The target is shikimate kinase from Helicobacter.

Target sequence: MTVWLIGFMGSGKSCIGELLATRLGYDFVDSDVRISQEVGLSVDAIFSLYGSAHFRNLEAQCIAGLDTRSHCVVATGGGMPIYNALGAGVVCYLQADFEVLHARLLQDDLSRPLFKSKEALYRLYVERAPLYAHLAQYTINANQPPPQVVAQILKVLDQDKL

Starting nanobody, numbered sequentially along the chain, as is the target: EVQLVESGGGLVQPGGSLRLSCAASGFTFSSHDMSWVRQAPGKGLEWIGRIDTGGNTLYNPSLESLVTISRDNSKNTLYLQMNSLRAEDTATYYCARYDGVGGEGFYVMAYWGQGTTVTVSS

In silico complex, binder last:
């Protein structure tokens, strides 16, 4: 069974995904890391050299290459669920308030032009939030500390019993 | 100078239809993705949808059954067709142009019009 974590940048998909995979005894995959490792370039470099259409094709290849017989938690890149159909499994949206997401992003990377433009980032959030909400079977409160986020996911997965 | 001017707002009865227009000038309209966004009184922004340079659309799923976005590149005009209007569709409607942001590969709604107001009321 695959558990797909979707959400805006700063929602904690990788951190929560690793913790959740440990609790479930599942493998963990970060899709952007996997793509970067396969190509031998950072995600930013792939976008710069080959463009967004090529990166979306790499995302589709990543989804198709997942072993559906193994159990895993997948932390998706922010655009992956928007531009691609996800595979079988359960989709959890790590939802947080924009101000919380913005504050987390400032702590992690202040060098990026997008992160310095709060208004540009908010406009991207306004577009993506309804798309994530529509795609997910479960919306998870990611404003909470990581242990509580993981506990909420575990609760909804137990109820679903896939 | 980039200008986006929305028009076609006004008072409409519930169940009615309305087409909004956005006249674009000061840039190559056919080279940019465009969107519509609305803001109901006292509420935050709500993204309606996006249309690319080839006319392909992506909608806010909660609005997809109510709206159609189209463009006429020969007239530098973006359109929003709204049907089966409800009181909750009362809002100011903005058109926006997407621009790229730095070397990050992101496209954001960078330039906005002043908006046109739609009131759905008996």
């Amino acid at each position: 069974m695959t558990v797909w974590l979707i959400g805006f940048m700063g929602s904690g998909k990788s951190c929560i995904g690793e913790l959740l995979a440990t609790r479930l005894g599942y493998d963990f995959v970060d899709s952007d890391v996997r793509i970067s490792q396969e190509v031998g370039l950072s995600v930013d470099a792939i976008f710069s050299l080959y463009g967004s259409a090529h990166f979306r094709n790499l995302e589709a290849q990543c989804i198709a290459g997942l072993d559906t017989r193994s159990h895993c938690v997948v932390a998706t890149g922010g655009g992956m669920p928007i531009y691609n159909a996800l595979g079988a499994g359960v989709v959890c949206y790590l939802q947080a308030d924009f101000e919380v997401l913005h504050a987390r992003l400032l702590q992690d990377d202040l060098s990026r032009p997008l992160f310095k433009s709060k208004e540009a980032l908010y406009r991207l959030y306004v577009e993506r939030a309804p798309l994530y909400a529509h795609l997910a079977q479960y919306t998870i409160n990611a404003n909470q500390p990581p242990p509580q986020v993981v506990a909420q996911i575990l609760k909804v997965l137990d109820q679903d019993k896939l | 100078e980039v200008q986006l001017v929305e028009s076609g707002g006004g008072l409409v009865q519930p169940g009615g239809s309305l087409r909004l227009s956005c006249a674009a000038s000061g840039f190559t309209f056919s080279s940019h993705d465009m969107s519509w966004v609305r803001q109901a009184p006292g509420k935050g922004l709500e993204w309606i949808g996006r249309i690319d340079t080839g006319g392909n659309t992506l909608y806010n799923p909660s609005l997809e059954s109510l709206v159609t976005i189209s463009r006429d590149n020969s007239k530098n005009t973006l359109y929003l067709q709204m049907n089966s209007l409800r009181a909750e569709d009362t809002a100011t409607y903005y058109c926006a142009r997407y621009d790229g942001v730095g070397g990050e590969g992101f496209y954001v709604m960078a330039y906005w019009g002043q908006g046109t107001t739609v009131t759905v009321s008996s």

All structures and binding outcomes described here are computed predictions rather than measurements.

## Mutant 1

Swapping binder Asp33 to Trp and Phe106 to Tyr is predicted to leave the nanobody a stronger binder. In CDR1, Asp33 has no steady partner, whereas Trp33 grazes target Tyr83. In CDR3, either ring at 106 rests against target Met9, Leu114 and Leu124. Neither change can be credited alone, and both pass into the current lead.

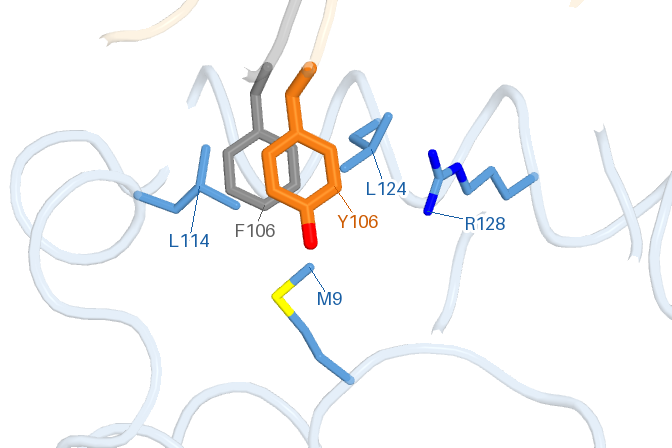
Phe106 to Tyr beside target Met9, Leu114 and Leu124, with the old side chain gray, the new one orange and target residues blue. Dashes in these pictures mark polar contacts in a single prediction; some don't hold up in repeat predictions, and the text doesn't count them.

## Mutant 2

The predicted verdict on Glu104 to Asp with Ala110 to Asp, both in CDR3, is greatly reduced binding. Glu104 lies against the like-charged target Asp44. The shorter Asp104 instead meets target Leu114, which binder Val101 no longer touches. Position 110 keeps its backbone hydrogen bond to target Arg123, so its new carboxylate may be a burden that brings no added bond.

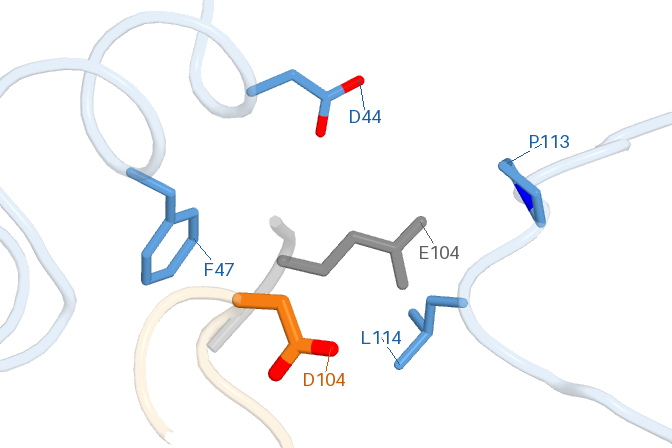
Glu104 to Asp, with target Asp44, Phe47 and Leu114.

## Mutant 3

If you change Arg50 to Tyr and Glu104 to Lys, predicted binding goes down sharply. Arg50, in CDR2, forms a salt bridge with target Glu127 that neutral tyrosine cannot replace. Lys104 might seem suited to target Asp44, but the mutant has no reliable docking arrangement in which to check that pairing.

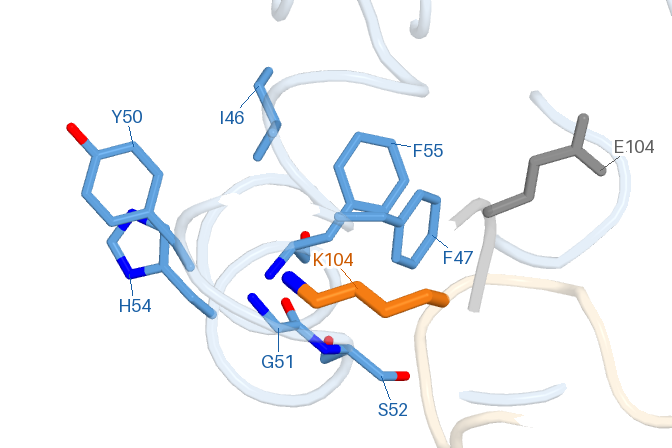
Glu104 to Lys, overlaid on the current lead's pose near target Phe47, Ser52 and Phe55.

## Mutant 4

Changing Arg50 to Tyr and Gly103 to Phe makes predicted binding much weaker, with no dependable placement of the binder. The charge pair with target Glu127 is again removed. Gly103, in CDR3, only skims target Asp44, Phe47 and Ser48, and a phenyl ring there may crowd or reshape the loop.

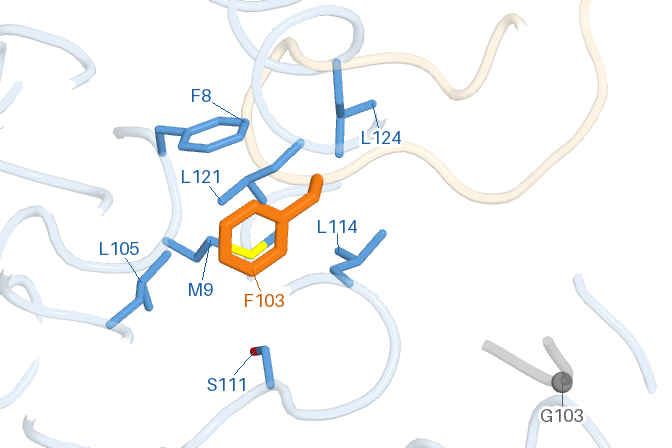
Gly103 to Phe, overlaid on the current lead's pose near target Met9, Leu114 and Leu124.

## Mutant 5

For the Tyr98 to Phe, Val101 to Lys mutant, the modelled interface binds far worse, and its geometry is uncertain. Both positions lie in CDR3. Phe98 lacks the hydroxyl that likely supplies Tyr98's hydrogen bond to target Glu127, while Lys101 brings charge to a nonpolar contact with target Leu114. Either mismatch could account for the loss.

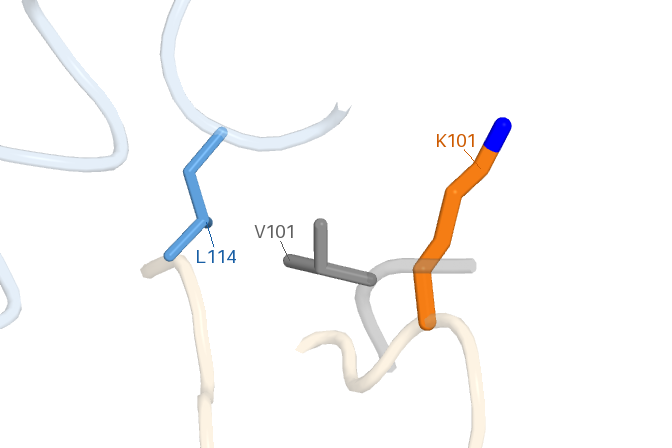
Val101 to Lys, overlaid on the current lead's pose beside target Leu114.

## Mutant 6

Swapping Gly105 to Ser and Ala110 to Gly is expected to give a stronger binder. In CDR3, Gly105 brushes target Phe47, Ser52 and Arg56, whereas Ser105 settles against Phe47. Gly110 retains the hydrogen bond to target Arg123, which needs only backbone. Binder Glu104 leaves target Asp44, possibly easing repulsion, although binder Val101 loses target Leu114. Both changes join the current lead.

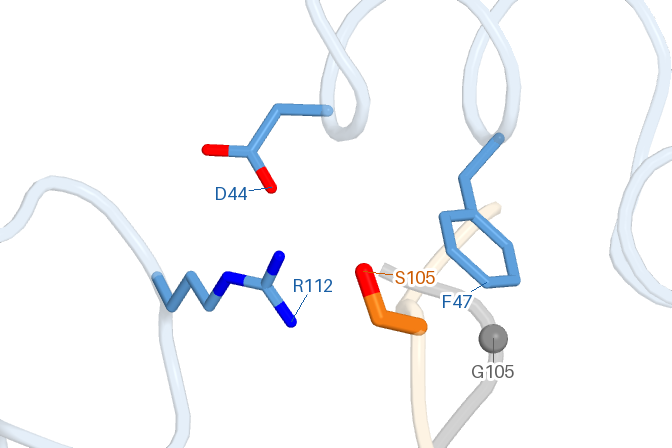
Gly105 to Ser, with target Asp44, Phe47 and Arg112.

## Mutant 7

The computed verdict on Ser105 to Gly with Tyr107 to Lys is reduced binding. Contact with target Phe47 fades, and binder Glu104 again approaches the like charge of target Asp44. Also in CDR3, Tyr107 grazes target Ser52 and Leu124, while Lys107 reaches only Leu124. The result fits a useful side chain at 105, though losing the ring at 107 may also matter.

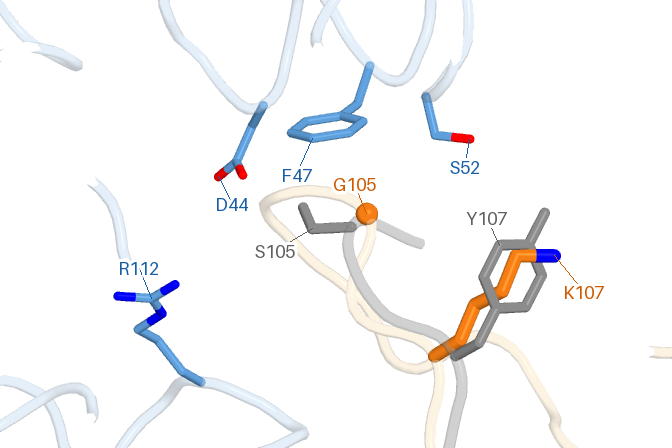
Ser105 to Gly and Tyr107 to Lys, with target Asp44, Phe47 and Ser52.

## Mutant 8

If you change Gly103 to Ala and Tyr107 to Ser, predicted binding falls steeply, leaving no trustworthy pose. Gly103 only brushes target Phe47 and Ser48, and Tyr107 target Ser52 and Leu124, so these contacts do not explain the loss. Glycine's backbone freedom or the ring's bulk may help shape CDR3.

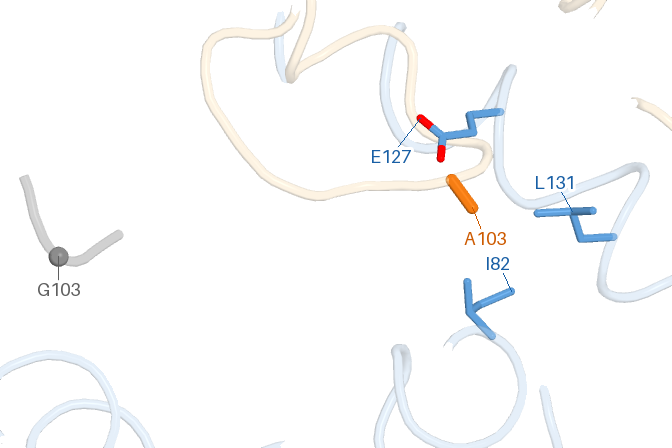
Gly103 to Ala, overlaid on the current lead's pose with target Ile82, Glu127 and Leu131.

## Mutant 9

Changing Tyr107 to Leu and Val108 to Met makes modelled binding much weaker and the docking uncertain. In CDR3, the compact, branched Val108 sits against target Leu124, where a long, flexible methionine may fit poorly. Position 107 again loses its ring, but the paired change obscures what that costs.

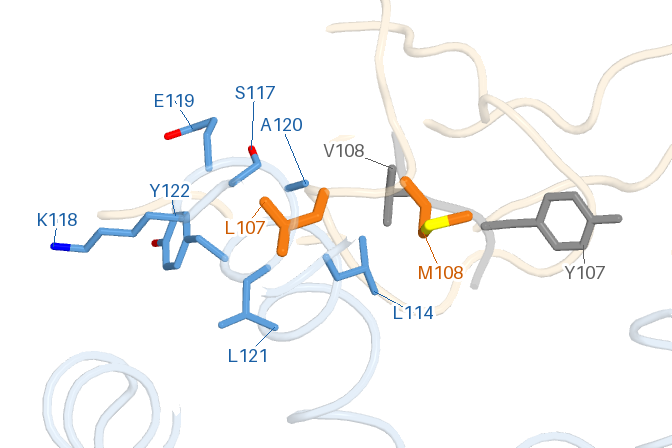
Tyr107 to Leu and Val108 to Met, overlaid on the current lead's pose near target Leu114, Ala120 and Leu121.

## Mutant 10

With Leu58 to Val and Tyr59 to Val, both in CDR2, the interface is predicted to bind worse. Position 58 still leans on target Leu131, and 59 still grazes it. The contacts offer no clear explanation, though smaller side chains may cover that leucine less well.

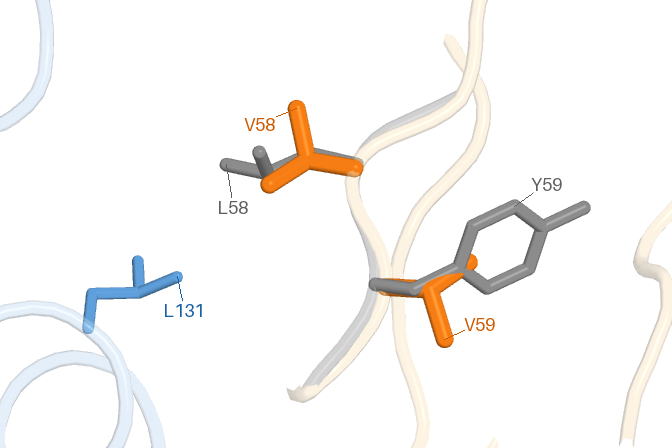
Leu58 to Val and Tyr59 to Val beside target Leu131.

## Mutant 11

Swapping Ser105 to Arg and Tyr107 to Phe is predicted to leave a stronger binder. Arg105 keeps target Phe47, adds Val43 and forms salt bridges with Asp32 and Asp44. Its hydrocarbon stem and charged tip appear well matched to this part nonpolar, part acidic patch. Phe107 lightly touches target Tyr83 and Glu127 as well as Ser52 and Leu124, and may share the credit. Both changes enter the current lead.

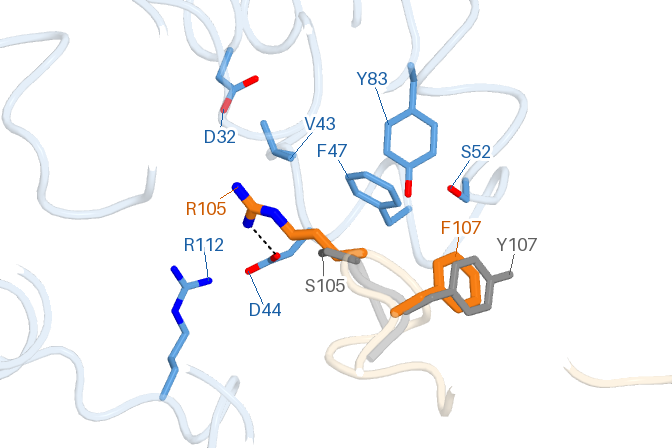
Ser105 to Arg and Tyr107 to Phe, with target Asp32, Val43, Asp44, Phe47 and Tyr83.

## Mutant 12

The predicted verdict on Arg105 to Asn with Met109 to Trp is greatly reduced binding, with no reliable pose. Short, neutral asparagine cannot form salt bridges to target Asp32 and Asp44. Met109, in CDR3, lies against target Arg123 and hydrogen bonds to it through the backbone, an arrangement a bulky indole may disturb.

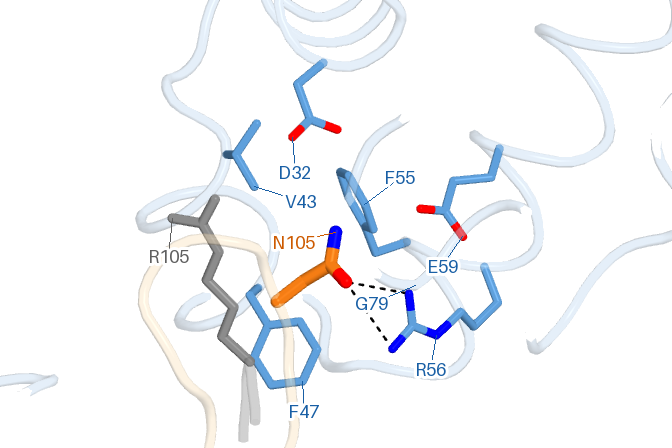
Arg105 to Asn, with target Asp32, Val43 and Phe47.

## Mutant 13

If you change Val101 to Tyr and Met109 to Gln, expected binding drops sharply, and the binder's placement becomes doubtful. In the current lead, Val101 again rests on target Leu114, where tyrosine may be too large. Glutamine approaches methionine in length, but its polar amide may lie less comfortably along target Arg123.

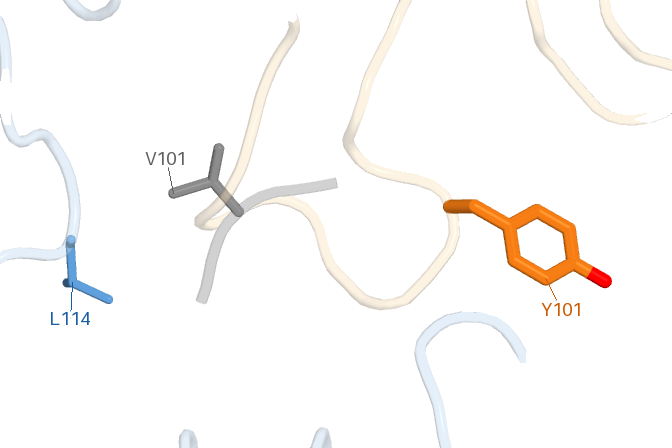
Val101 to Tyr, overlaid on the current lead's pose beside target Leu114.

## Mutant 14

Changing Arg105 to Ile and Val108 to Phe makes computed binding much weaker. Ile105 retains target Phe47 but loses Val43 and both salt bridges. Position 108 trades target Phe115 and Leu124 for Ala120. Binder Tyr106 also loses target Phe115, and binder Gly110 its hydrogen bond to target Arg123, suggesting that the disturbance spreads along CDR3.

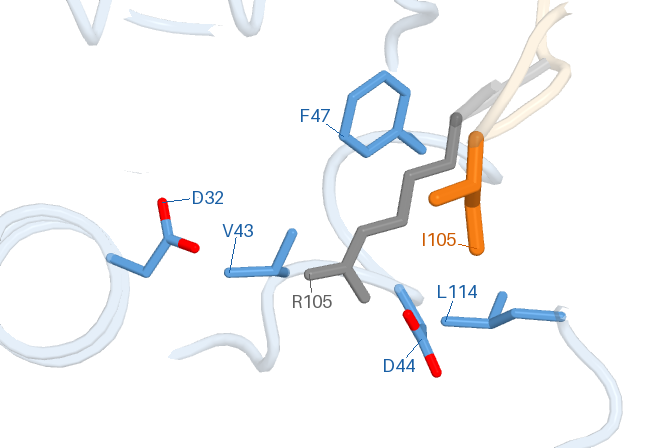
Arg105 to Ile, with target Asp32, Val43, Asp44 and Phe47.

## Mutant 15

For the Trp33 to Val, Leu58 to Lys mutant, the modelled interface binds far worse and has no dependable geometry. Valine probably cannot reach target Tyr83, which Trp33 only grazes. Lys58 introduces charge where leucine covers target Leu131, plausibly a poor trade on a nonpolar surface.

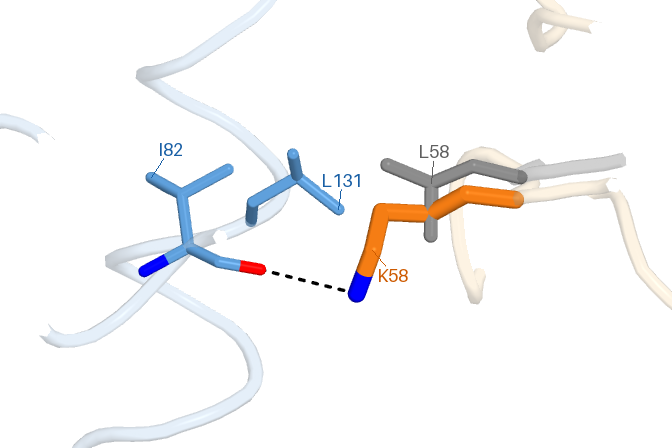
Leu58 to Lys, with target Ile82 and Leu131.

## Mutant 16

Swapping Tyr98 to Leu and Arg105 to Ala is predicted to leave a much weaker binder that cannot be placed with confidence. Leucine's side chain cannot hydrogen bond to target Glu127, and alanine offers no charge to target Asp32 and Asp44. Giving up partners at both acidic sites likely explains the loss.

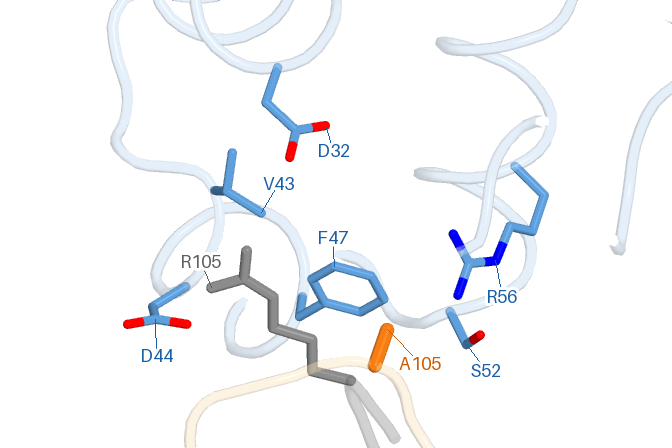
Arg105 to Ala, overlaid on the current lead's pose near target Asp32, Asp44 and Phe47.

## Mutant 17

The computed verdict on Leu58 to Thr with Tyr59 to Leu is greatly reduced binding. The smaller, more polar Thr58 only skims target Leu131, while contact from 59 stays marginal. Val58 in mutant 10 preserves the packing and that mutant suffers less, which suggests that nonpolar coverage matters, although the two differ elsewhere too.

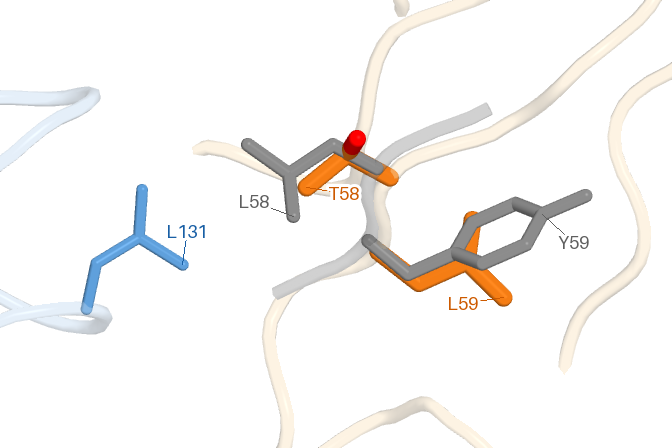
Leu58 to Thr and Tyr59 to Leu beside target Leu131.

## Mutant 18

If you change Arg105 to Lys and Phe107 to Tyr, predicted binding stays roughly put. Lys105 keeps target Phe47 and the salt bridge to Asp44, but loses Asp32 and Val43 and approaches the like-charged target Arg112. Tyr107 makes the same light contacts as phenylalanine, and binder Val108 loses target Phe115. A long cation reaching Asp44 may therefore be enough. Neither change is kept.

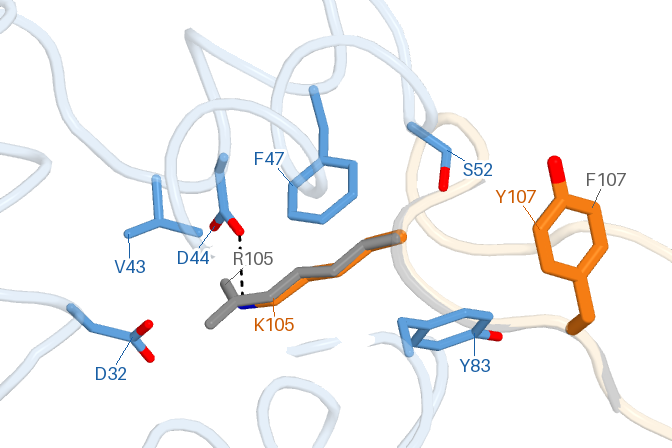
Arg105 to Lys and Phe107 to Tyr, with target Asp32, Asp44, Phe47 and Tyr83.

## What the target favors

The best design is mutant 11, predicted to bind far better than the start. It carries Asp33 to Trp, Gly105 to Arg, Phe106 to Tyr, Tyr107 to Phe and Ala110 to Gly.

Final sequence: EVQLVESGGGLVQPGGSLRLSCAASGFTFSSHWMSWVRQAPGKGLEWIGRIDTGGNTLYNPSLESLVTISRDNSKNTLYLQMNSLRAEDTATYYCARYDGVGGERYFVMGYWGQGTTVTVSS

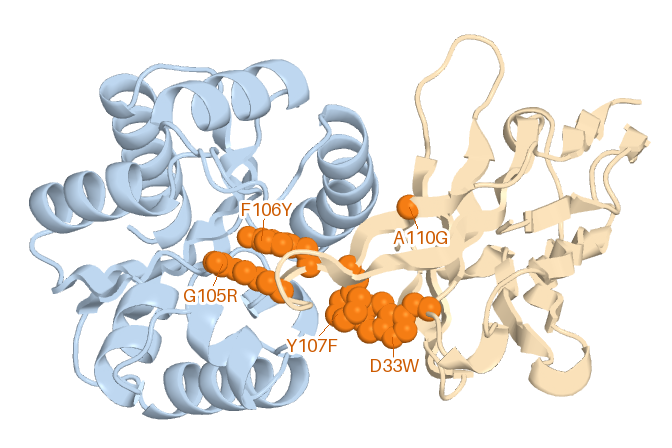
The final complex, with the target pale blue, the binder pale orange and side chains that differ from the start as orange spheres.

The predictions favor a partner for each acidic site: a long cation at binder 105, lying across target Phe47 to reach Asp44, and binder Arg50 and Tyr98 at target Glu127. Nonpolar packing surrounds these anchors. Binder Leu58 covers target Leu131, while an aromatic at 106 and compact valines at 101 and 108 share target Met9, Leu114, Phe115 and Leu124. Binder Met109 and a small residue at 110 hold target Arg123 through backbone hydrogen bonds. The framework, never varied here, sets Leu45, Trp47, Asn60, Pro61 and Trp112 against helical target residues from Tyr122 to His134.

Because the changes come in pairs, individual preferences remain inferences. The predictions disfavor mutants that remove the partners of the target's acids, shrink Leu58 or make it polar, enlarge Val101, Gly103 or Val108, replace Met109, or give up the aromatic ring at 107.